# Substitutions in a minibinder against an mRNA interferase

The target was an mRNA interferase from Hyphomicrobiales.

Target sequence: MTTTTPAEKRFEPGEVYWVDLDPVVGSEQGGRRPVLILSDESLHRISGRILVCPITSNRQFWPTKVIIPPGCVVSGALLTDQARMLDRARARRYIGRLPDDLTVRVKHRIAAYMGIAPTLEPEAP

Starting binder sequence: HEWTLKEEDELIERVLRALAAIFKRVEGYVTPNAEPLIKGLRELYEILEKKLAKVRKRMREEAQ

Folding the sequences together gives this model.
Amino acid sequence: MTTTTPAEKRFEPGEVYWVDLDPVVGSEQGGRRPVLILSDESLHRISGRILVCPITSNRQFWPTKVIIPPGCVVSGALLTDQARMLDRARARRYIGRLPDDLTVRVKHRIAAYMGIAPTLEPEAP
Amino acid sequence: HEWTLKEEDELIERVLRALAAIFKRVEGYVTPNAEPLIKGLRELYEILEKKLAKVRKRMREEAQ
């Protein structure tokens, strides 16, 4: 029997959730926003934590933003320089999935900000 | 849904190894906005280190 609480729900990379975030993200105010899940089930299972990338509705160009293409379940931009680890219980509502290649692009950007060469990315596409 | 202690050990060790590689690479260069993520990863490392020790203790006890 699977758990029925949102905090115990299985999360997959590429999924988008509505979460409560601290209001320290750039110039934007407010604690709630959509986020892209970057981590996989195994991390969530052993740690109770999720790695997320926040989404903003502000599409103004900035070098670290990844613009979400039209036709996706959310619109706006991924704030790749503001990724963080959250307790999985803070994810409230499932919104949908973004294309897998977008998730990969976000991970590559985050690795670059951390000084990690692309050679640490998964093998062949 | 059944994770053996051996499988849990292997998963935790793999994640710890990946985190250690990240920490080694970020020692000389991190953007200011990446600091909260790095702090979160260090906390994760500590949690998993303790969990691995408990898993390995149980594996020894069950091997008797």

All structures and outcomes were computed predictions, and none was confirmed by experiment.

## H1->F + Y29->K

By the model's reckoning, H1->F + Y29->K bound about as well as the starting binder, which remained the parent sequence. Both positions lay in loops. F1 grazed target R45 as histidine had, while K29 gave up the tyrosine's marginal contacts with target Y113, M114 and G115.

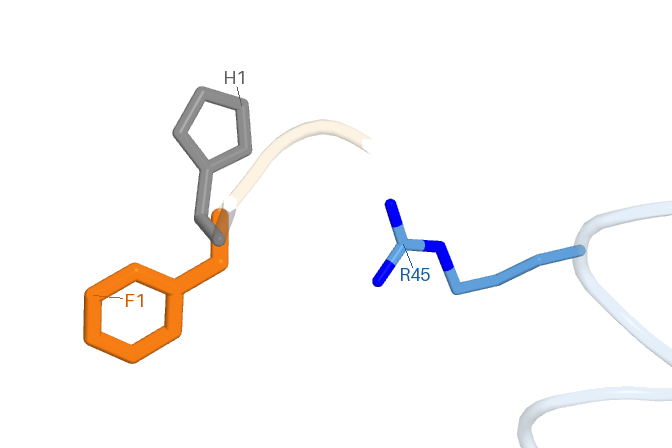
H1->F beside target R45, with the old side chain gray, the new one orange and the target blue. Each close-up shows one of several predicted models, with close polar atoms joined by dashes; a bond that most other predictions lack is treated as absent in the text.

## R25->M + G40->F

R25->M + G40->F was predicted to be detrimental to binding. Binder R25, in helix 1, had rested against target I116, and G40, in helix 2, had skimmed target M85. The variant could not be placed reliably, so crowding by phenylalanine remained only a possible cause.

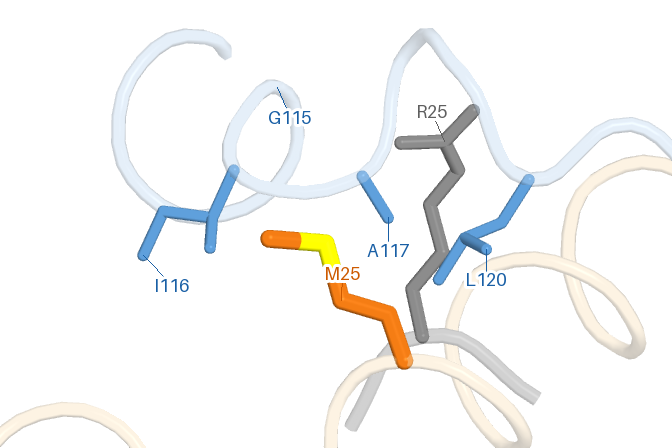
R25->M with target G115, I116, A117 and L120.

## I12->E + L37->Q

When I12->E + L37->Q was introduced, the modelled complex was weaker. Binder I12 (helix 1) had contacted target I46, and L37 (helix 2) target A83, R84 and M114. No dependable arrangement emerged, perhaps because polar groups suited these largely nonpolar contacts poorly.

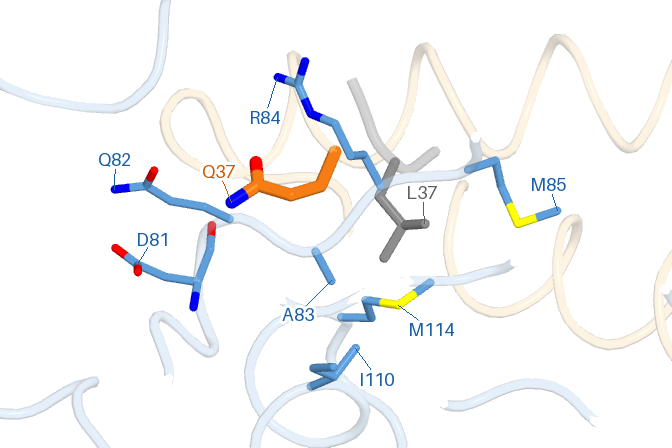
L37->Q overlaid on the parent pose, near target A83, R84 and M114.

## L44->V + K51->F

Predicted binding went down with L44->V + K51->F. In helix 2, L44 had leaned on target L43, and K51 had hydrogen-bonded to the backbone of target I46. Valine's shorter reach or phenylalanine's lack of a side-chain donor could have mattered, but the new geometry was uncertain.

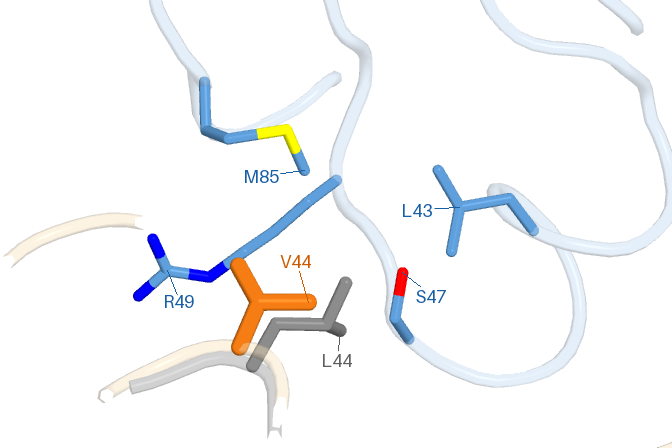
L44->V overlaid on the parent pose, near target L43, S47, R49 and M85.

## R25->Y + K51->D

For computed binding, R25->Y + K51->D was detrimental. It replaced basic residues that had met target I116 and I46, leaving the binder's position unresolved. Aspartate presumably could not donate the lysine's hydrogen bond.

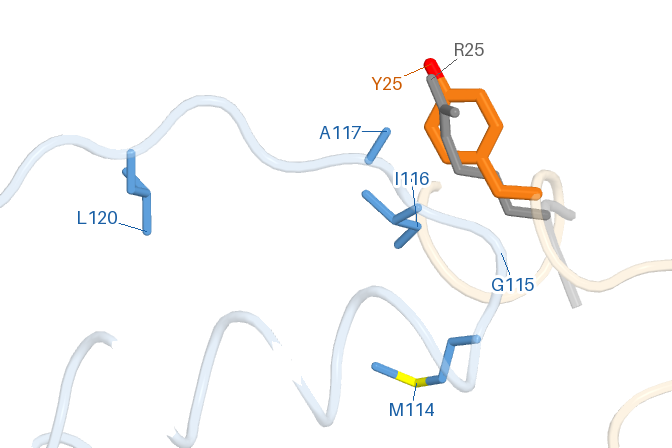
R25->Y with target M114, G115, I116, A117 and L120.

## I38->M + E43->W

The model rated I38->M + E43->W a weaker binder than the parent sequence. In helix 2, I38 had lightly touched target M114, and E43 had formed a salt bridge with target R49. Losing that charge pair was a plausible cause, though no trustworthy structure resulted.

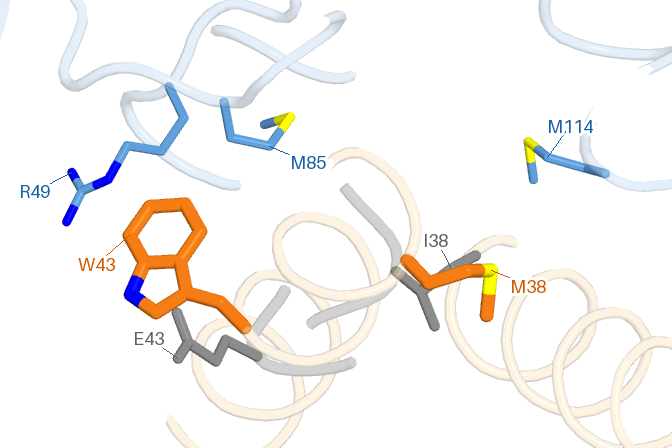
I38->M + E43->W with target R49, M85 and M114.

## L37->V + L41->F

L37->V + L41->F was predicted to be highly beneficial and became the parent sequence. Binder L37 had lain against target A83, R84 and M114, whereas V37 met target I110 and formed a backbone-to-backbone hydrogen bond with A83. One helical turn away, F41 kept the leucine's contact with target M85 and added M114. Binder K51 also gained packing against target I46.

The smaller valine may have let the backbones approach while the aromatic ring filled space beside the methionines, but neither substitution was tested alone.

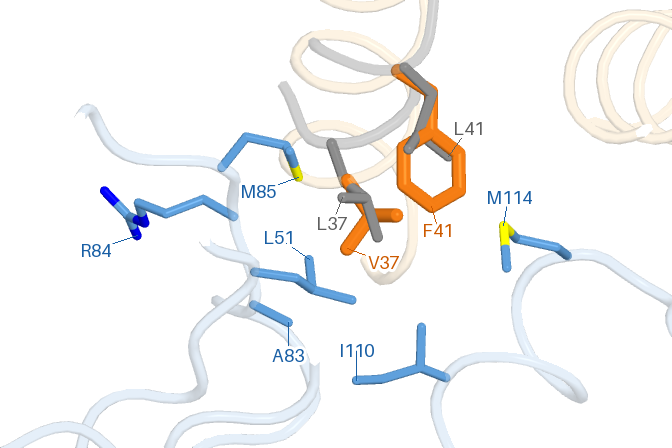
L37->V + L41->F with target A83, M85, I110 and M114.

## I22->L + R25->F

With I22->L + R25->F, the predicted complex was weaker. Binder position 22, in helix 1, switched from target I116 to M114, which binder V26 no longer contacted. F25 still lay against target G115 and I116 but lacked the arginine's hydrogen bond to the G115 backbone, a possible reason for the decline.

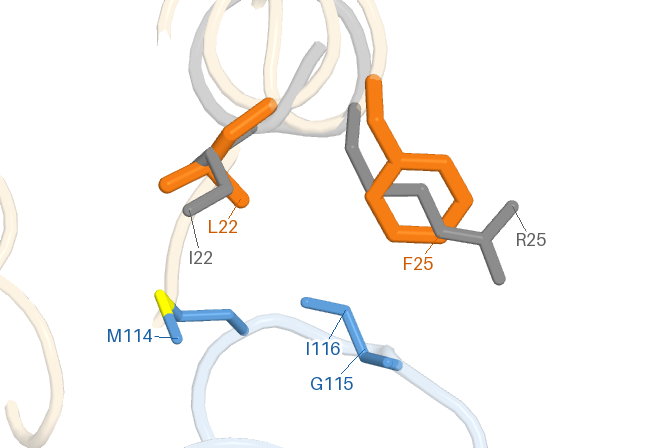
I22->L + R25->F with target M114, G115 and I116.

## I12->N + Y29->L

Expected binding fell sharply with I12->N + Y29->L, and the model settled on no reliable complex. Binder Y29 had lacked a consistent partner, so suspicion fell more on polar asparagine replacing I12 against hydrophobic target I46.

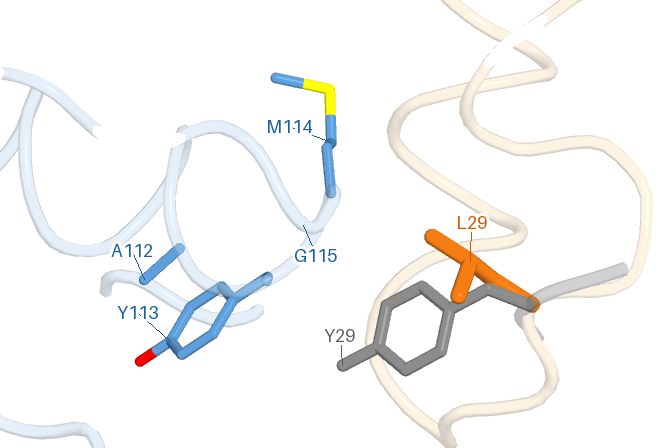
Y29->L overlaid on the parent pose, near target A112, Y113, M114 and G115.

## Y29->I + V37->M

For modelled binding, Y29->I + V37->M was unfavorable. Binder position 29 still made no lasting contact. M37 retained the valine's interactions and added packing against target L51 and A83, so the contacts did not explain the loss.

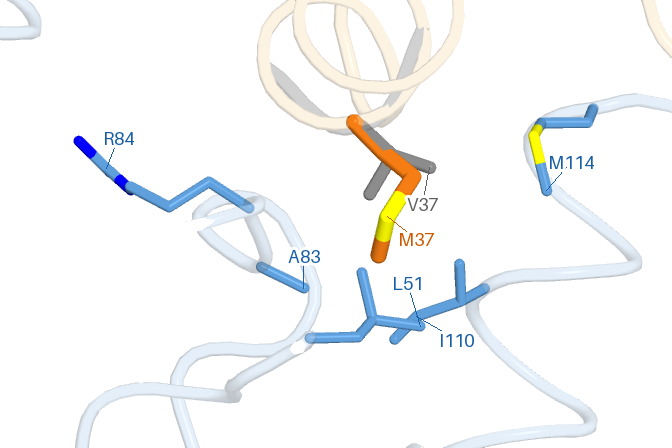
V37->M with target L51, A83, R84, I110 and M114.

## L48->E + K51->T

By the model's estimate, L48->E + K51->T bound far more weakly than the parent sequence. Binder L48, in helix 2, had covered target I46 and S47, beside the K51 hydrogen bond. The variant's placement was uncertain, but glutamate probably suited that patch poorly, and threonine may have been too short to bond.

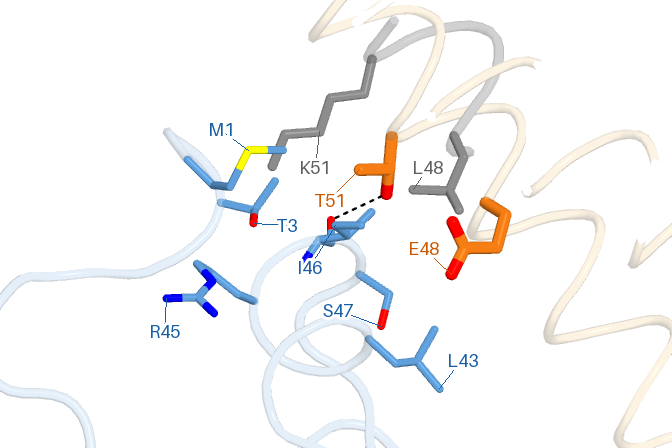
L48->E + K51->T with target L43, R45, I46 and S47.

## V26->R + G40->A

V26->R + G40->A was expected to impair binding. R26, in helix 1, kept the valine's contact with target M114 and hydrogen-bonded to the target Y113 backbone, while A40 reached target R84. Despite other gains, binder N33 lost target D81 and Y113, and binder F41 lost target M85, suggesting a costly shift of helix 2.

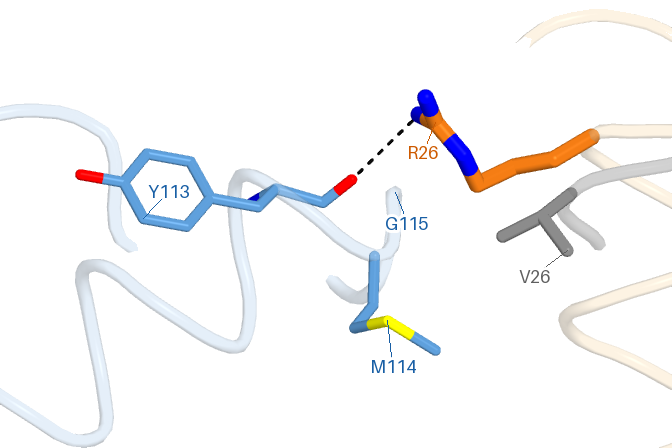
V26->R with target Y113, M114 and G115.

## N33->P + K51->R

Introducing N33->P + K51->R weakened the computed complex. P33, early in helix 2, preserved contacts with target D81 and Y113. R51 still touched target I46 but lost the hydrogen bond to its backbone, which may have outweighed contacts gained elsewhere.

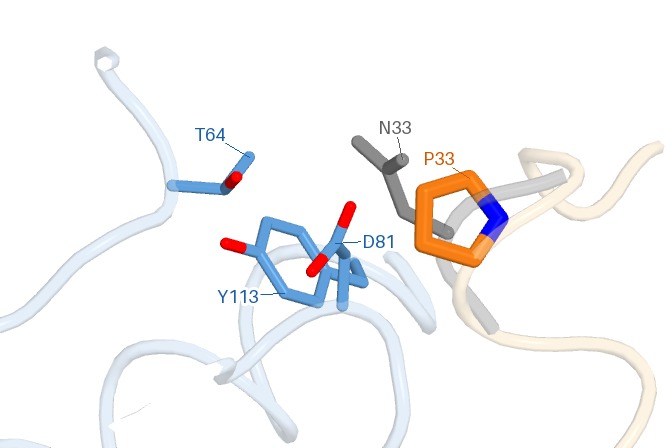
N33->P with target T64, D81 and Y113.

## I22->M + I38->E

Predicted binding dropped steeply with I22->M + I38->E. Binder I22 had sat against target I116, and I38 against target M114. No credible binding geometry emerged, possibly because burying a carboxylate beside methionine is costly.

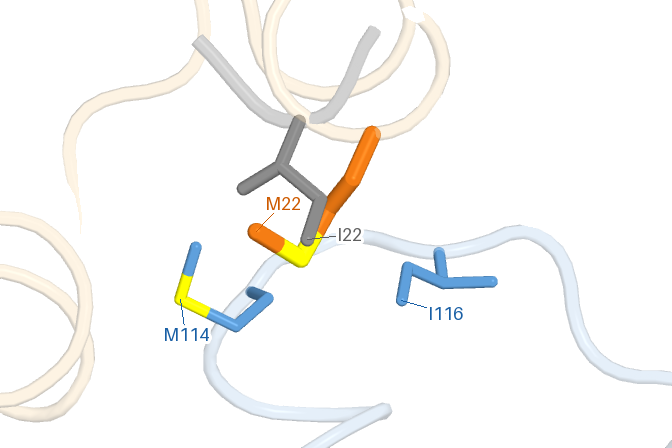
I22->M with target M114 and I116.

## R25->M + N33->V

For expected binding, R25->M + N33->V was strongly detrimental. Methionine could not reproduce the arginine's hydrogen bond to target G115, and valine removed a polar group beside target D81 and Y113. Either might have contributed, but the complex was too uncertain to tell.

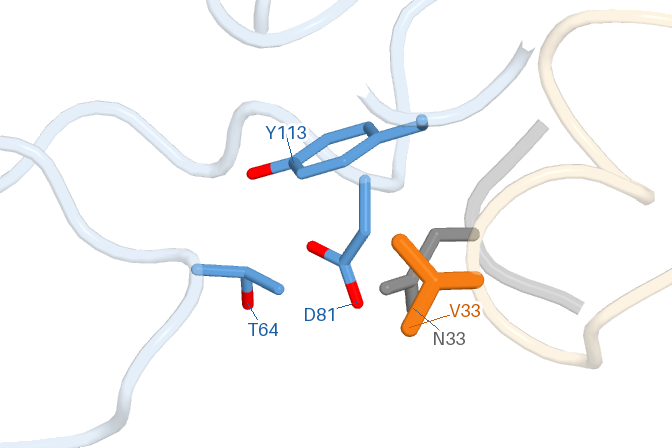
N33->V with target T64, D81 and Y113.

## E2->D + T31->P

The model judged E2->D + T31->P a stronger binder, and it became the parent sequence. Before and after, these loop positions only brushed target R45 and Y113, respectively, so their contacts did not explain the gain. Proline may have stiffened the turn between the helices, although its effect was not isolated.

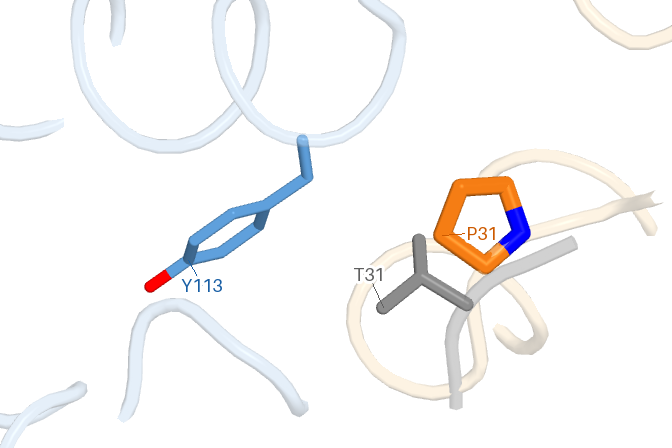
T31->P with target Y113.

## V15->H + R25->N

V15->H + R25->N was predicted to be about neutral and was not retained. Binder position 15, in helix 1, moved from target E123 to I46. N25 gave up packing against target I116 but hydrogen-bonded to the target backbone at M114 and G115, suggesting that a shorter donor could serve here.

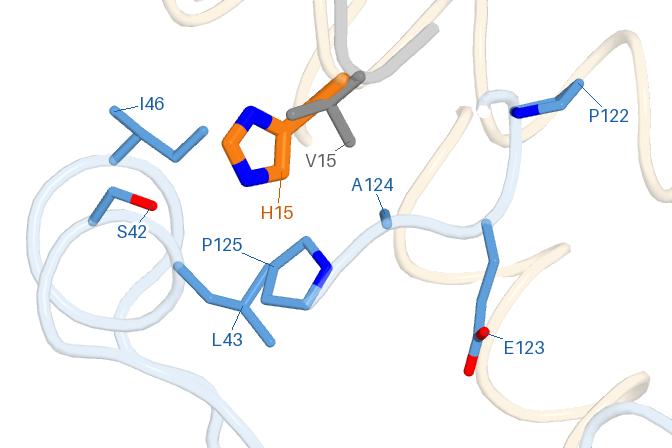
V15->H with target S42, L43, I46 and E123.

## A20->K + G40->S

With A20->K + G40->S, the modelled complex was about as tight, and the parent sequence stood. Binder position 20, in helix 1, had no stable partner either way. Where glycine had grazed target M85, S40 contacted target R84 and M85 and hydrogen-bonded to the latter's backbone, without evident benefit.

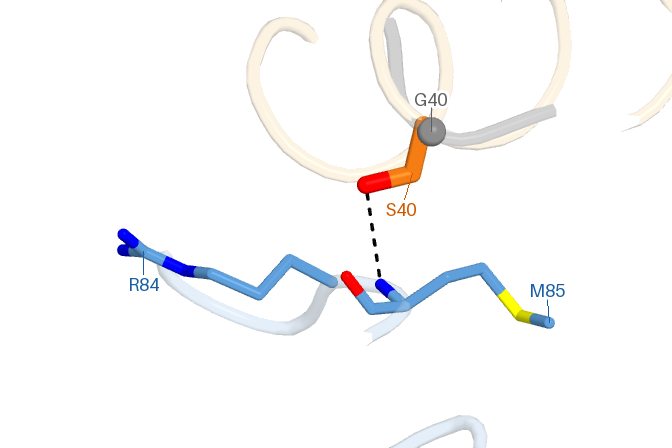
G40->S with target R84 and M85.

## N33->P + V37->L

Computed binding declined with N33->P + V37->L. P33 again contacted target D81 and Y113. L37 kept the backbone bond to target A83 but traded packing against target I110 for L51, A83 and M114. Either proline's rigidity or leucine's bulk could have been responsible.

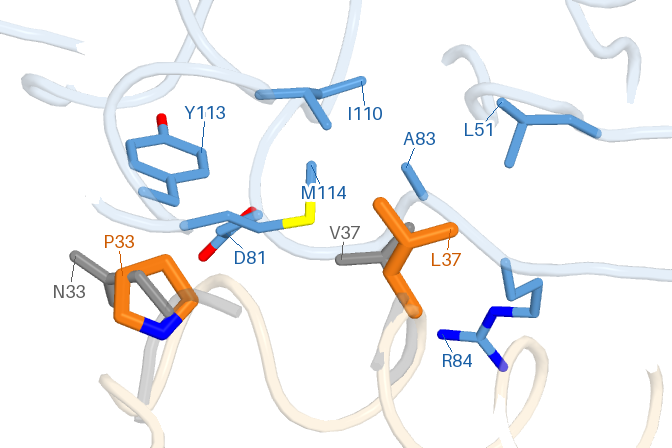
N33->P + V37->L with target L51, D81, A83, I110, Y113 and M114.

## Final sequence and target preferences

The best design carried E2->D + T31->P + L37->V + L41->F. It had a confidently modelled interface and was predicted to bind far better than the starting binder.

Final sequence: HDWTLKEEDELIERVLRALAAIFKRVEGYVPPNAEPVIKGFRELYEILEKKLAKVRKRMREEAQ

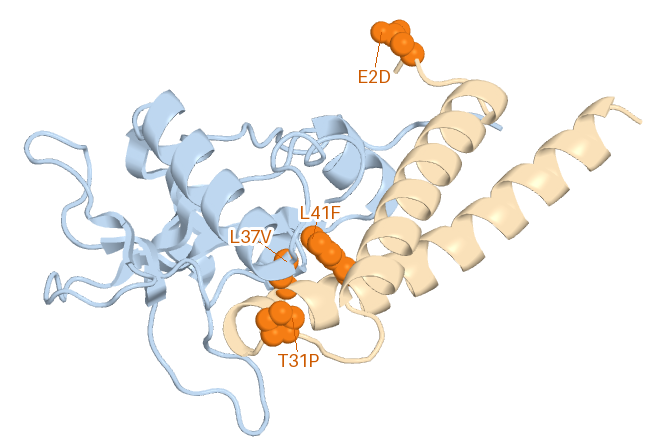
The final complex, with the target pale blue, the binder pale orange and side chains differing from the start as orange spheres.

The predictions favored a hydrophobic center on helix 2, with compact V37 at target A83 and I110, aromatic F41 at target M85 and M114, and I38 at target M114. They also favored keeping nonpolar I12, L44 and L48 around target L43 and I46, and I22 at target I116. Around these patches, the preferred binder residues were polar: a hydrogen-bond donor at 25 for the target G115 backbone, K51 for the target I46 backbone, acidic E43 opposite target R49, and N33 beside target D81 and Y113.

The predictions disfavored designs with polar or charged residues at binder positions 12, 37, 38 or 48, side chains longer than valine at 37, hydrophobic or aromatic residues at 25, or any tested replacement of N33 or K51. Because substitutions always came in pairs, these single-position preferences remained inferences.